# Shaping a minibinder against RdgC

The target is the bacterial recombination-associated protein RdgC.

Target sequence: MFDNALIYRAHSHFPDADQLAQLCGKQRFRACASTEAKRVGWSAVCGDQMVHPVNSQFLVLRFSRQERLLPPAAVKEEVEERAAAREKASGSPLRRAEKQILKEEVYEELLPRALKRTGHFLVAIDIQRGWILVDAASRKKAEEALDLLRLTTGSLKVTPLATRDRATELMTRWLATPAERAEGWELGEACQLESPSGDEGVIKATEVDLESDEIQQHLEGGRICSALAVARTDQLALVLQDDLAFKKIKFDDALIEGAEPSDDDASAFDTEAHLHIPALAAVIEELIGLLGGEVSPVLEEDASTEEQDAA

Starting binder sequence: MEEVLKKLKELYSEEEFKELLKAIYELADEKADEQNNGDDEEGREKLAEEIAKQFIEFHVALREERQ

In silico complex, binder last:
């Protein structure tokens, strides 16, 4: 379901499921045309549905992206082969402008034949909280989906999730001082430790005892935690990042113990979505509370955002 | 991955091979992050191998067309 989560605060009203489905249909994903390097759009979430409602609280969309991949060395070789042939025929080197034109010609000729890679990820709109949850590990890809959503709905003001306290301070405290960990939270077996100055490189620990003396020595040496594997008991495990990305999400089997078995793909998706998405949003909400609560600079600074939108 | 690396070394000079390999692993890292495999070294290696194979196939096809 969600392997990663990037969370955004929405400052706009959300359309209902039927309205959003109609709007998504106007931005439906299709394959790249022969001259297109990249294409984005909405695809069906499950079966023929463009929007999948979860309770009366979440609207689930599926963002699709296709990109053509040109091997750089193959393009370079083709350019060099053609340039060499022209220089041999003319008896003189190509000029800089001629080489640039040739490079563009080769790129345009090869692009339709390039390999295509298609990616999909879910976008969940949490109507009650005013959040948009993006199943992406890259801020760049999440912003592509938000740009498409803005185009789809006509207007969308979003800001990245922000909290009063810094995630790195909470993560460092949870590693260093077990008594500071909130009840119902456990450390996983991975963390990332950085020098505050950035001079001494990055330590990545995986499959290790995070309560070991070795970890404590790094913290005593002044390193801070920029990523931490944590688990909320009987809910899910994830890796919290210093930028409030939530990665490597794994849902606990306890979430499905009371669920009725499902025999078809559409019912299985619906069951999984109804169990996982609300649980993820609730765990994230709890983490935000532990981080001093969400802050919203746009709401606290008044009308300056309206002047930026008008420009 | 060993067989794929041998083919890459046959296609490219040592300098081009190092630059291409860097690009392949950068793409593999990006894809691993999308698949929640960011710290899975084995998964990254498999992704890098698949990307390298696709580049080799494309390049070989271009060469065959020139002949």
């Amino acid at each position: 379901m969600f392997d990663n989560a990037l969370i955004y605060r929405a400052h706009s009203h959300f359309p209902d499921a039927d309205q959003l489905a109609q709007l998504c249909g106007k931005q439906r994903f299709r394959a790249c045309a022969s001259t297109e390097a990249k294409r984005v759009g909405w695809s069906a979430v499950c079966g023929d549905q463009m929007v999948h409602p979860v309770n009366s609280q979440f609207l689930v969309l599926r963002f699709s992206r296709q990109e053509r991949l040109l091997p750089p060395a193959a393009v370079k070789e083709e350019v060099e082969e053609r340039a060499a042939a022209r220089e041999k025929a003319s008896g003189s080197p190509l000029r800089r402008a001629e080489k640039q034109i040739l490079k563009e010609e080769v790129y345009e000729e090869l692009l339709p034949r390039a390999l295509k890679r298609t990616g999909h990820f879910l976008v969940a709109i949490d109507i009650q909280r005013g959040w948009i949850l993006v199943d992406a590990a890259s801020r760049k890809k999440a912003e592509e989906a938000l740009d498409l959503l803005r185009l789809t709905t006509g207007s969308l003001k979003v800001t990245p999730l922000a909290t009063r306290d810094r995630a790195t301070e909470l993560m460092t405290r949870w590693l260093a001082t077990p008594a500071e960990r909130a009840e119902g939270w456990e450390l996983g077996e991975a963390c990332q430790l950085e020098s505050p100055s950035g001079d001494e490189g990055v330590i990545k620990a995986t499959e290790v005892d995070l309560e070991s003396d070795e970890i404590q020595q790094h913290l005593e040496g002044g390193r801070i935690c920029s990523a931490l594997a944590v688990a909320r008991t009987d809910q899910l495990a994830l890796v919290l990042q210093d930028d409030l990305a939530f990665k490597k999400i794994k849902f606990d089997d306890a979430l499905i113990e009371g669920a009725e078995p499902s025999d078809d793909d559409a019912s299985a998706f619906d069951t999984e979505a109804h169990l996982h998405i609300p649980a993820l949003a609730a765990v994230i909400e709890e983490l935000i509370g532990l981080l001093g609560g969400e802050v919203s600079p746009v709401l606290e600074e008044d009308a300056s955002t309206e002047e930026q939108d008008a420009a | 991955m060993e067989e794929v690396l041998k083919k890459l070394k046959e296609l490219y000079s040592e300098e081009e091979f190092k630059e291409l390999l860097k690009a392949i692993y950068e793409l593999a890292d990006e894809k691993a992050d999308e698949q929640n495999n960011g710290d899975d070294e084995e998964g990254r290696e498999k992704l890098a191998e698949e990307i390298a194979k696709q580049f080799i196939e494309f390049h070989v096809a271009l060469r065959e067309e020139r002949q």

Every structure and outcome here reflects a computed view of the interface, not a laboratory measurement.

## The aromatic center and its edges

Round 1. If Tyr12Phe/Phe58Tyr is introduced into the starting binder, the predicted verdict is impaired binding. Binder Tyr12, in a loop, originally rests against target Ala73, while Phe58 on helix 3 nestles among target Leu70, Pro71, Ala74, Arg113 and Ala114. An added hydroxyl may suit that largely nonpolar patch poorly, but the variant cannot be placed reliably, so the cause is uncertain. The start remains the working design.

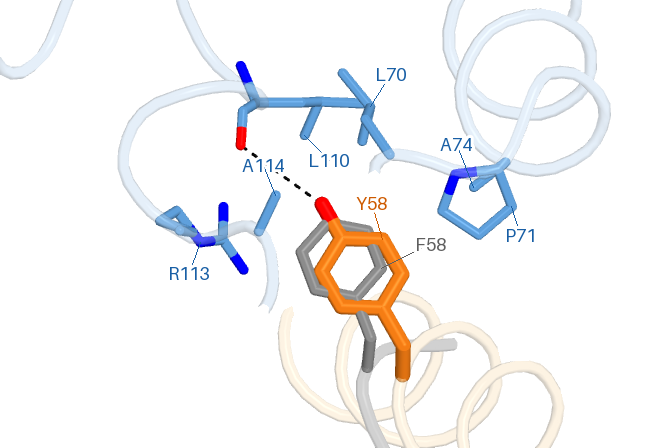
Phe58Tyr beside target Leu70, Pro71, Ala74 and Arg113, with the old side chain gray, the new one orange and target residues blue. These views use one predicted model apiece and draw its polar contacts as dashes; a bond that most other predictions lack is treated as absent in the text.

Round 2. Carrying Asp39Asn/Gln54Asp, the binder is predicted to bind much like the working design. Its loop residue Asp39 starts with a salt bridge to target Lys248, which neutral asparagine cannot form, and Gln54 on helix 3 lies against target Leu115. With no dependable pose for the variant, contacts cannot explain the tolerance. Neither replacement is kept.

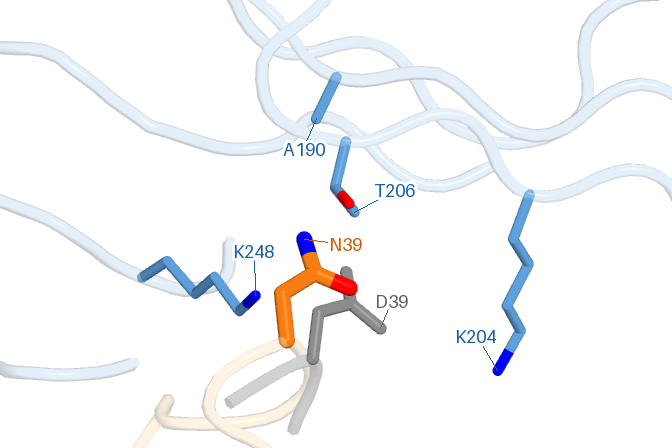
Asp39Asn, laid onto the earlier design's pose, near target Lys204, Thr206 and Lys248.

Round 3. The Leu27Gln/Phe55Tyr change greatly helps predicted binding. On binder helix 2, Leu27 has no lasting contact, whereas glutamine meets target Pro72 and Ala73 and hydrogen-bonds to the Ala73 backbone. On helix 3, Tyr55 keeps phenylalanine's contact with target Pro71 and adds Leu69.

The binder also shifts. Its Tyr12 leaves target Ala73 to hydrogen-bond with Glu77, and its Leu47 and Glu50 reach target Arg117, through packing and a salt bridge respectively. Binder Asp39 loses its salt bridge to target Lys248, and binder His59 its hydrogen bond to target Glu77. An amide that can pair with exposed backbone plausibly helps, although neither replacement is tested alone. Both enter the working design.

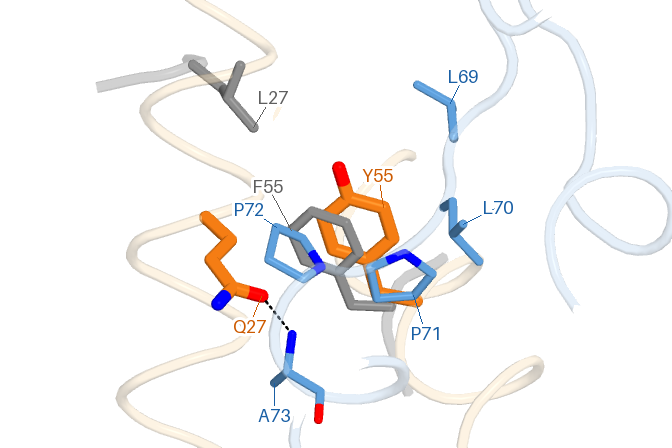
Phe55Tyr and Leu27Gln beside the target stretch from Leu69 to Ala73.

## The polar rim

Round 4. Were the binder to take on Asn36Tyr/Glu65Thr, the expected result would be improved binding. Binder loop position 36 only grazes target Lys141, before and after. On helix 3, Thr65 exchanges glutamate's salt bridge to target Arg113 for a hydrogen bond. A short, neutral side chain can thus engage this arginine, but the contacts do not readily explain the gain. Both replacements are carried forward.

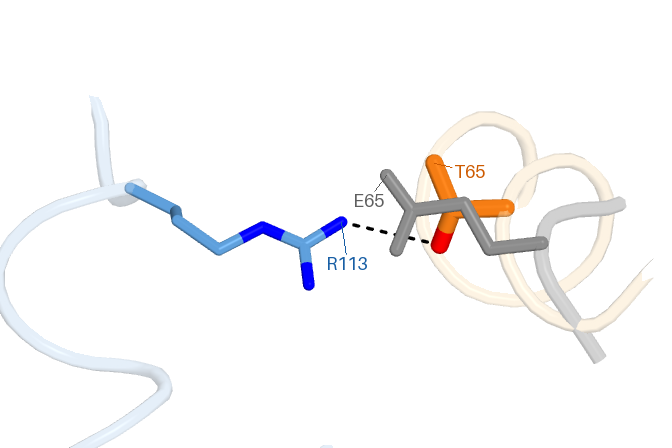
Glu65Thr next to target Arg113.

Round 5. Adding Asp39Glu/Asp40Gln should leave predicted binding about the same. In the binder loop, Asp39 lies against target Lys247 and Lys248; the longer glutamate also reaches target Asn4 and forms a salt bridge with Lys247. Binder position 40 loses its faint contact with Lys248. Elsewhere, binder Gln54 takes over from Leu47 against target Arg117, and binder Lys31 stops packing against target Glu67. Gains and losses may cancel, and the working design is unchanged.

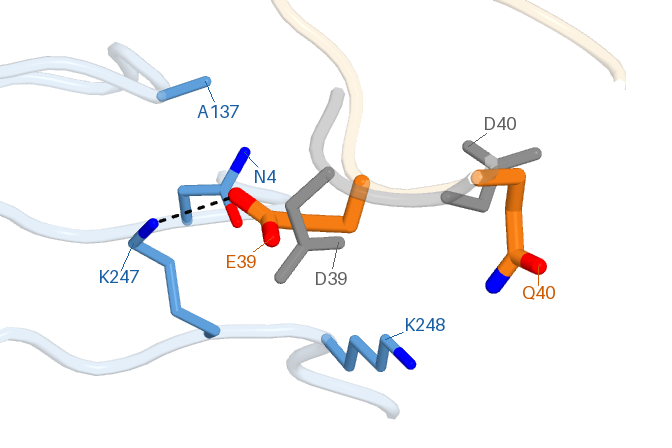
Asp39Glu and Asp40Gln with target Asn4, Ala137, Lys247 and Lys248.

Round 6. Think of Leu62Phe/Arg63Met as a large downgrade to predicted binding. On binder helix 3, Phe62 presses against target Glu78, Leu110 and Arg113, which leucine only skims. Met63, however, gives up arginine's salt bridge to target Glu77. Binder His59 regains its hydrogen bond to that glutamate, but binder Lys31, Gln35 and Asn37 lose contacts. The missing charge or a bulky ring unsettling the fit could be responsible, and the pair is dropped.

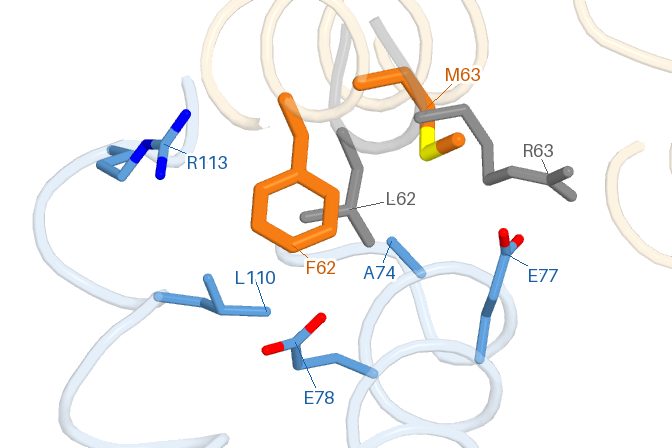
Leu62Phe and Arg63Met facing target Glu77, Glu78, Leu110 and Arg113.

Round 7. If Asp40Gln/Arg66Glu is introduced, the computed verdict is weaker binding. Arg66, in the binder's terminal loop, forms salt bridges with target Glu77 and Glu78 and leans on Glu81. Glutamate instead puts negative charge near target Glu78 and Glu81. Binder Gln40 again loses a marginal contact, as it does in the neutral round 5, so repulsion at position 66 is the likelier cause. The working design stays as it is.

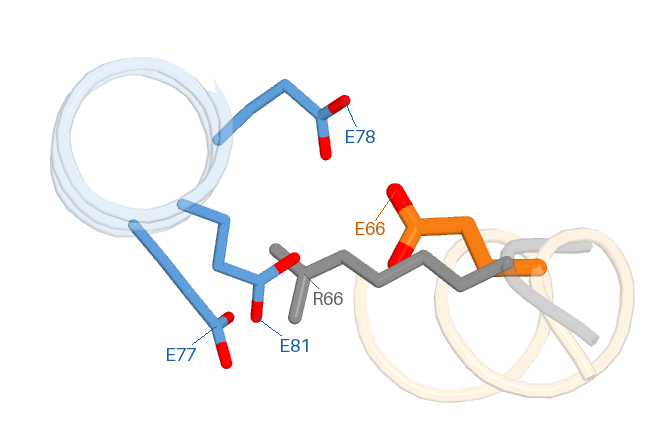
Arg66Glu near target Glu77, Glu78 and Glu81.

Round 8. Carrying Leu20Met/Lys31Arg, the binder is expected to bind worse than the working design. Both sit on helix 2. Met20 brushes target Ala73, as leucine does, and also Glu77. Binder Arg31 retains lysine's salt bridge to target Glu67 and contact with Leu69, while trading packing against Glu67 for a hydrogen bond to the target's Arg68 backbone. These modest differences do not account for the loss. Neither replacement is adopted.

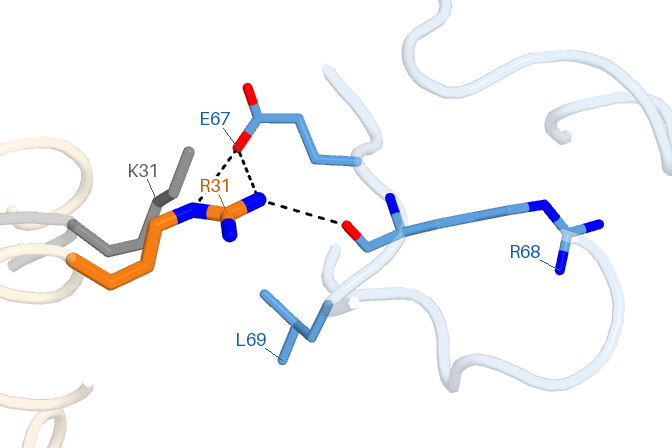
Lys31Arg alongside target Glu67, Arg68 and Leu69.

## The patch around target Pro71 and Ala74

Round 9. The Phe58Glu/His59Tyr change severely hurts modelled binding. In the working design, both helix 3 residues cover target Pro71 and Ala74, and His59 hydrogen-bonds to the Ala74 backbone. The variant yields no trustworthy pose. Burying a carboxylate in place of a nonpolar ring is generally costly, though the larger tyrosine may also interfere. The pair is set aside.

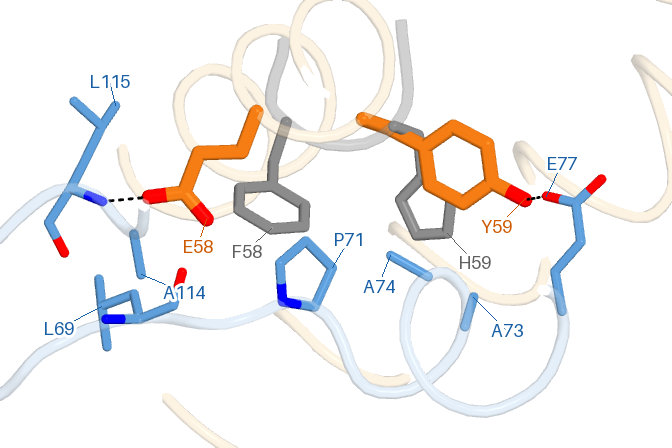
Phe58Glu and His59Tyr with target Pro71, Ala73, Ala74 and Ala114.

Round 10. Were the binder to take on Phe58Trp/Ala61Gly, the result would be a large predicted loss of binding. Trp58 keeps most of phenylalanine's partners and hydrogen-bonds to the backbone of target Arg113, while Gly61 loses alanine's light touch on that residue. Packing also lapses between binder Lys31 and target Glu67, and between binder Leu47 and target Arg117. The larger ring may displace the binder, or glycine may loosen helix 3. Neither is retained.

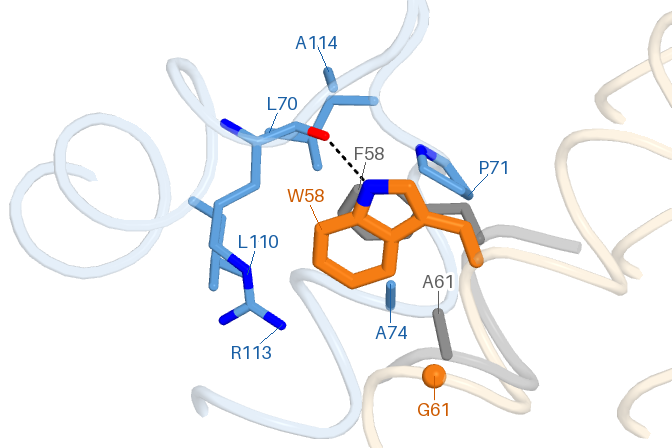
Phe58Trp and Ala61Gly beside target Leu70, Pro71, Leu110 and Arg113.

Round 11. Adding Ile51Leu/His59Arg is expected to make binding far weaker. On helix 3, position 51 stays peripheral, grazing target Leu69 and now Arg117. Binder Arg59 gains a salt bridge to target Glu77 but abandons histidine's contacts with Pro71 and Ala73 and its bond to the Ala74 backbone. Binder Gln27 also loses its hydrogen bond, Glu50 its salt bridge and Lys31 some packing. The new charge pair apparently cannot repay the disturbed fit, and the working design stands.

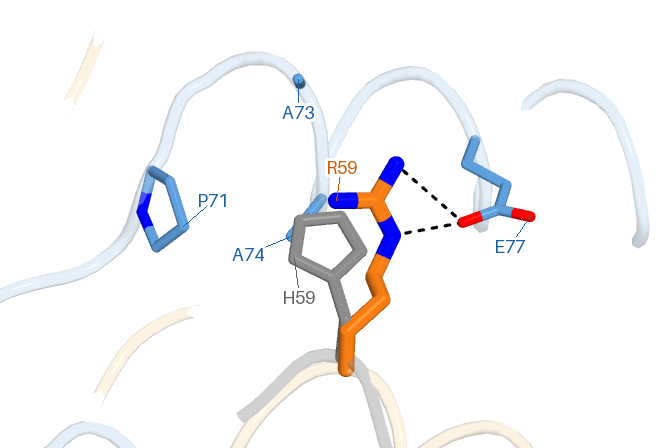
His59Arg among target Pro71, Ala73, Ala74 and Glu77.

## The surface around target Glu67 and Lys141

Round 12. Think of Gln35Met/Gln54Val as an upgrade to predicted binding. On binder helix 2, Gln35 hydrogen-bonds to target Glu67 and, through its backbone, Lys141; methionine instead lies across target Glu67, Leu69 and Arg117. On helix 3, Val54 keeps target Leu115 and adds Leu69. The backbones of binder Glu34 and Tyr36 now bond to target Lys141, although binder Lys31 loses packing with target Glu67 and binder Asn37 its backbone bond to target Asn4. Better nonpolar cover for Leu69 is a plausible shared benefit. Both replacements join the working design.

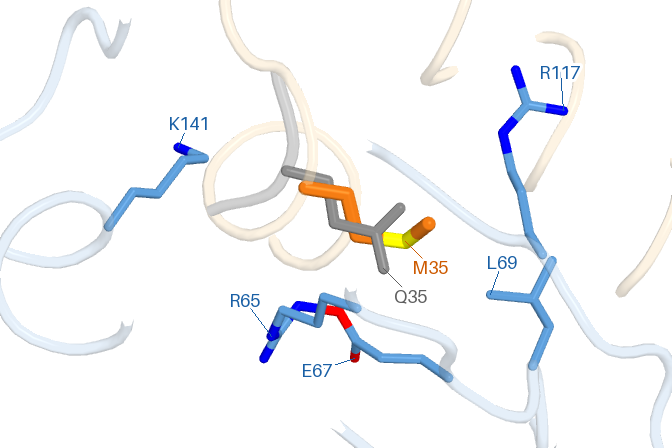
Gln35Met near target Glu67, Leu69, Arg117 and Lys141.

Round 13. If Glu34Asp/Glu50Asp is introduced, the prediction is essentially no change in binding. On helix 2, Asp34 adds salt bridges to target Arg65 and Lys140, keeps its backbone bond to Lys141 and remains near the like-charged Glu67. On helix 3, Asp50 preserves the salt bridge to target Arg117. The extra charge pairs bring no evident benefit, perhaps because water competes for them, and the replacements are not kept.

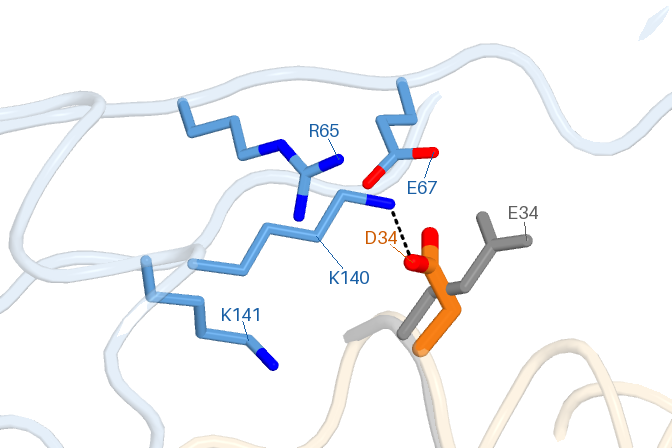
Glu34Asp with target Arg65, Glu67, Lys140 and Lys141.

Round 14. Carrying Tyr12Asp/Glu34Val, the binder is predicted to bind far worse than the working design. Binder Tyr12 normally rests on and hydrogen-bonds to target Glu77, which aspartate could repel. Valine, a poor helix former, could disturb the backbone bond from binder position 34 to target Lys141. Both ideas are tentative because the variant has no reliable placement. The pair is discarded.

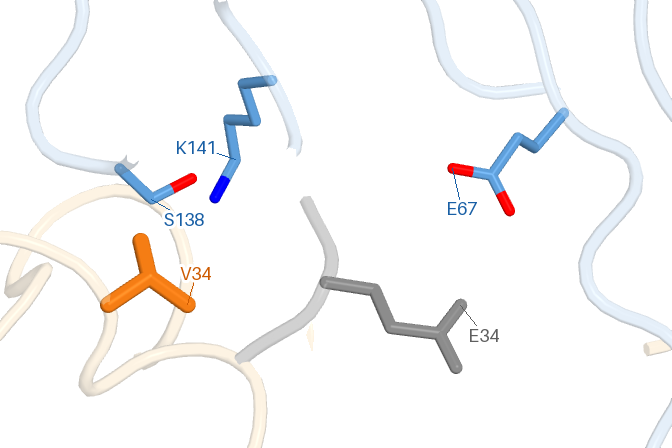
Glu34Val, laid onto the earlier design's pose, near target Glu67, Ser138 and Lys141.

## The whole interface

The best design carries Leu27Gln/Gln35Met/Asn36Tyr/Gln54Val/Phe55Tyr/Glu65Thr. Its interface is modelled with confidence, and its predicted binding is far better than the starting binder's.

Final sequence: MEEVLKKLKELYSEEEFKELLKAIYEQADEKADEMYNGDDEEGREKLAEEIAKVYIEFHVALRETRQ

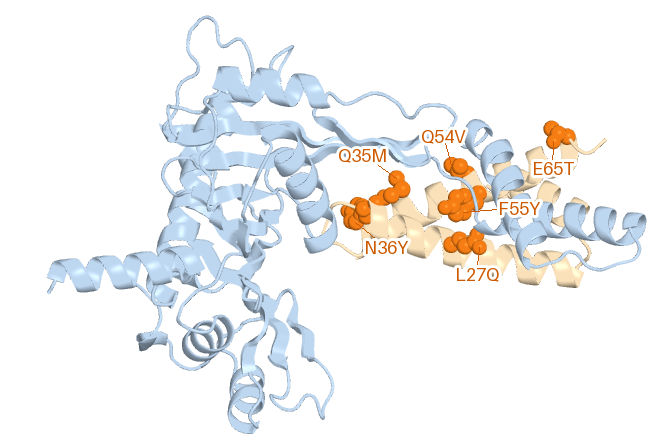
The final complex, with the target pale blue, the binder pale orange and side chains that differ from the start as orange spheres.

The predictions favor a closely fitted center over target Leu69 to Ala74: aromatic Tyr55 and Phe58 on the binder, nonpolar Met35 and Val54 beside them, and Gln27 and His59 hydrogen-bonding to the target backbone. Because replacements come in pairs, these individual preferences remain inferences.

Around that center, they favor positive binder Arg63 and Arg66 facing the target's acidic helix, with hydrogen bonds from binder Tyr12 to target Glu77 and from binder Thr65 to target Arg113. Binder Lys31 pairs with target Glu67, either acid at binder position 50 pairs with target Arg117, and binder position 39 appears tolerant.

They disfavor negative charge near target Glu77, Glu78 and Glu81, removal of the binder arginines there, and larger or charged side chains at binder positions 58 and 59. They also argue against gaining a local contact at the expense of the fit elsewhere.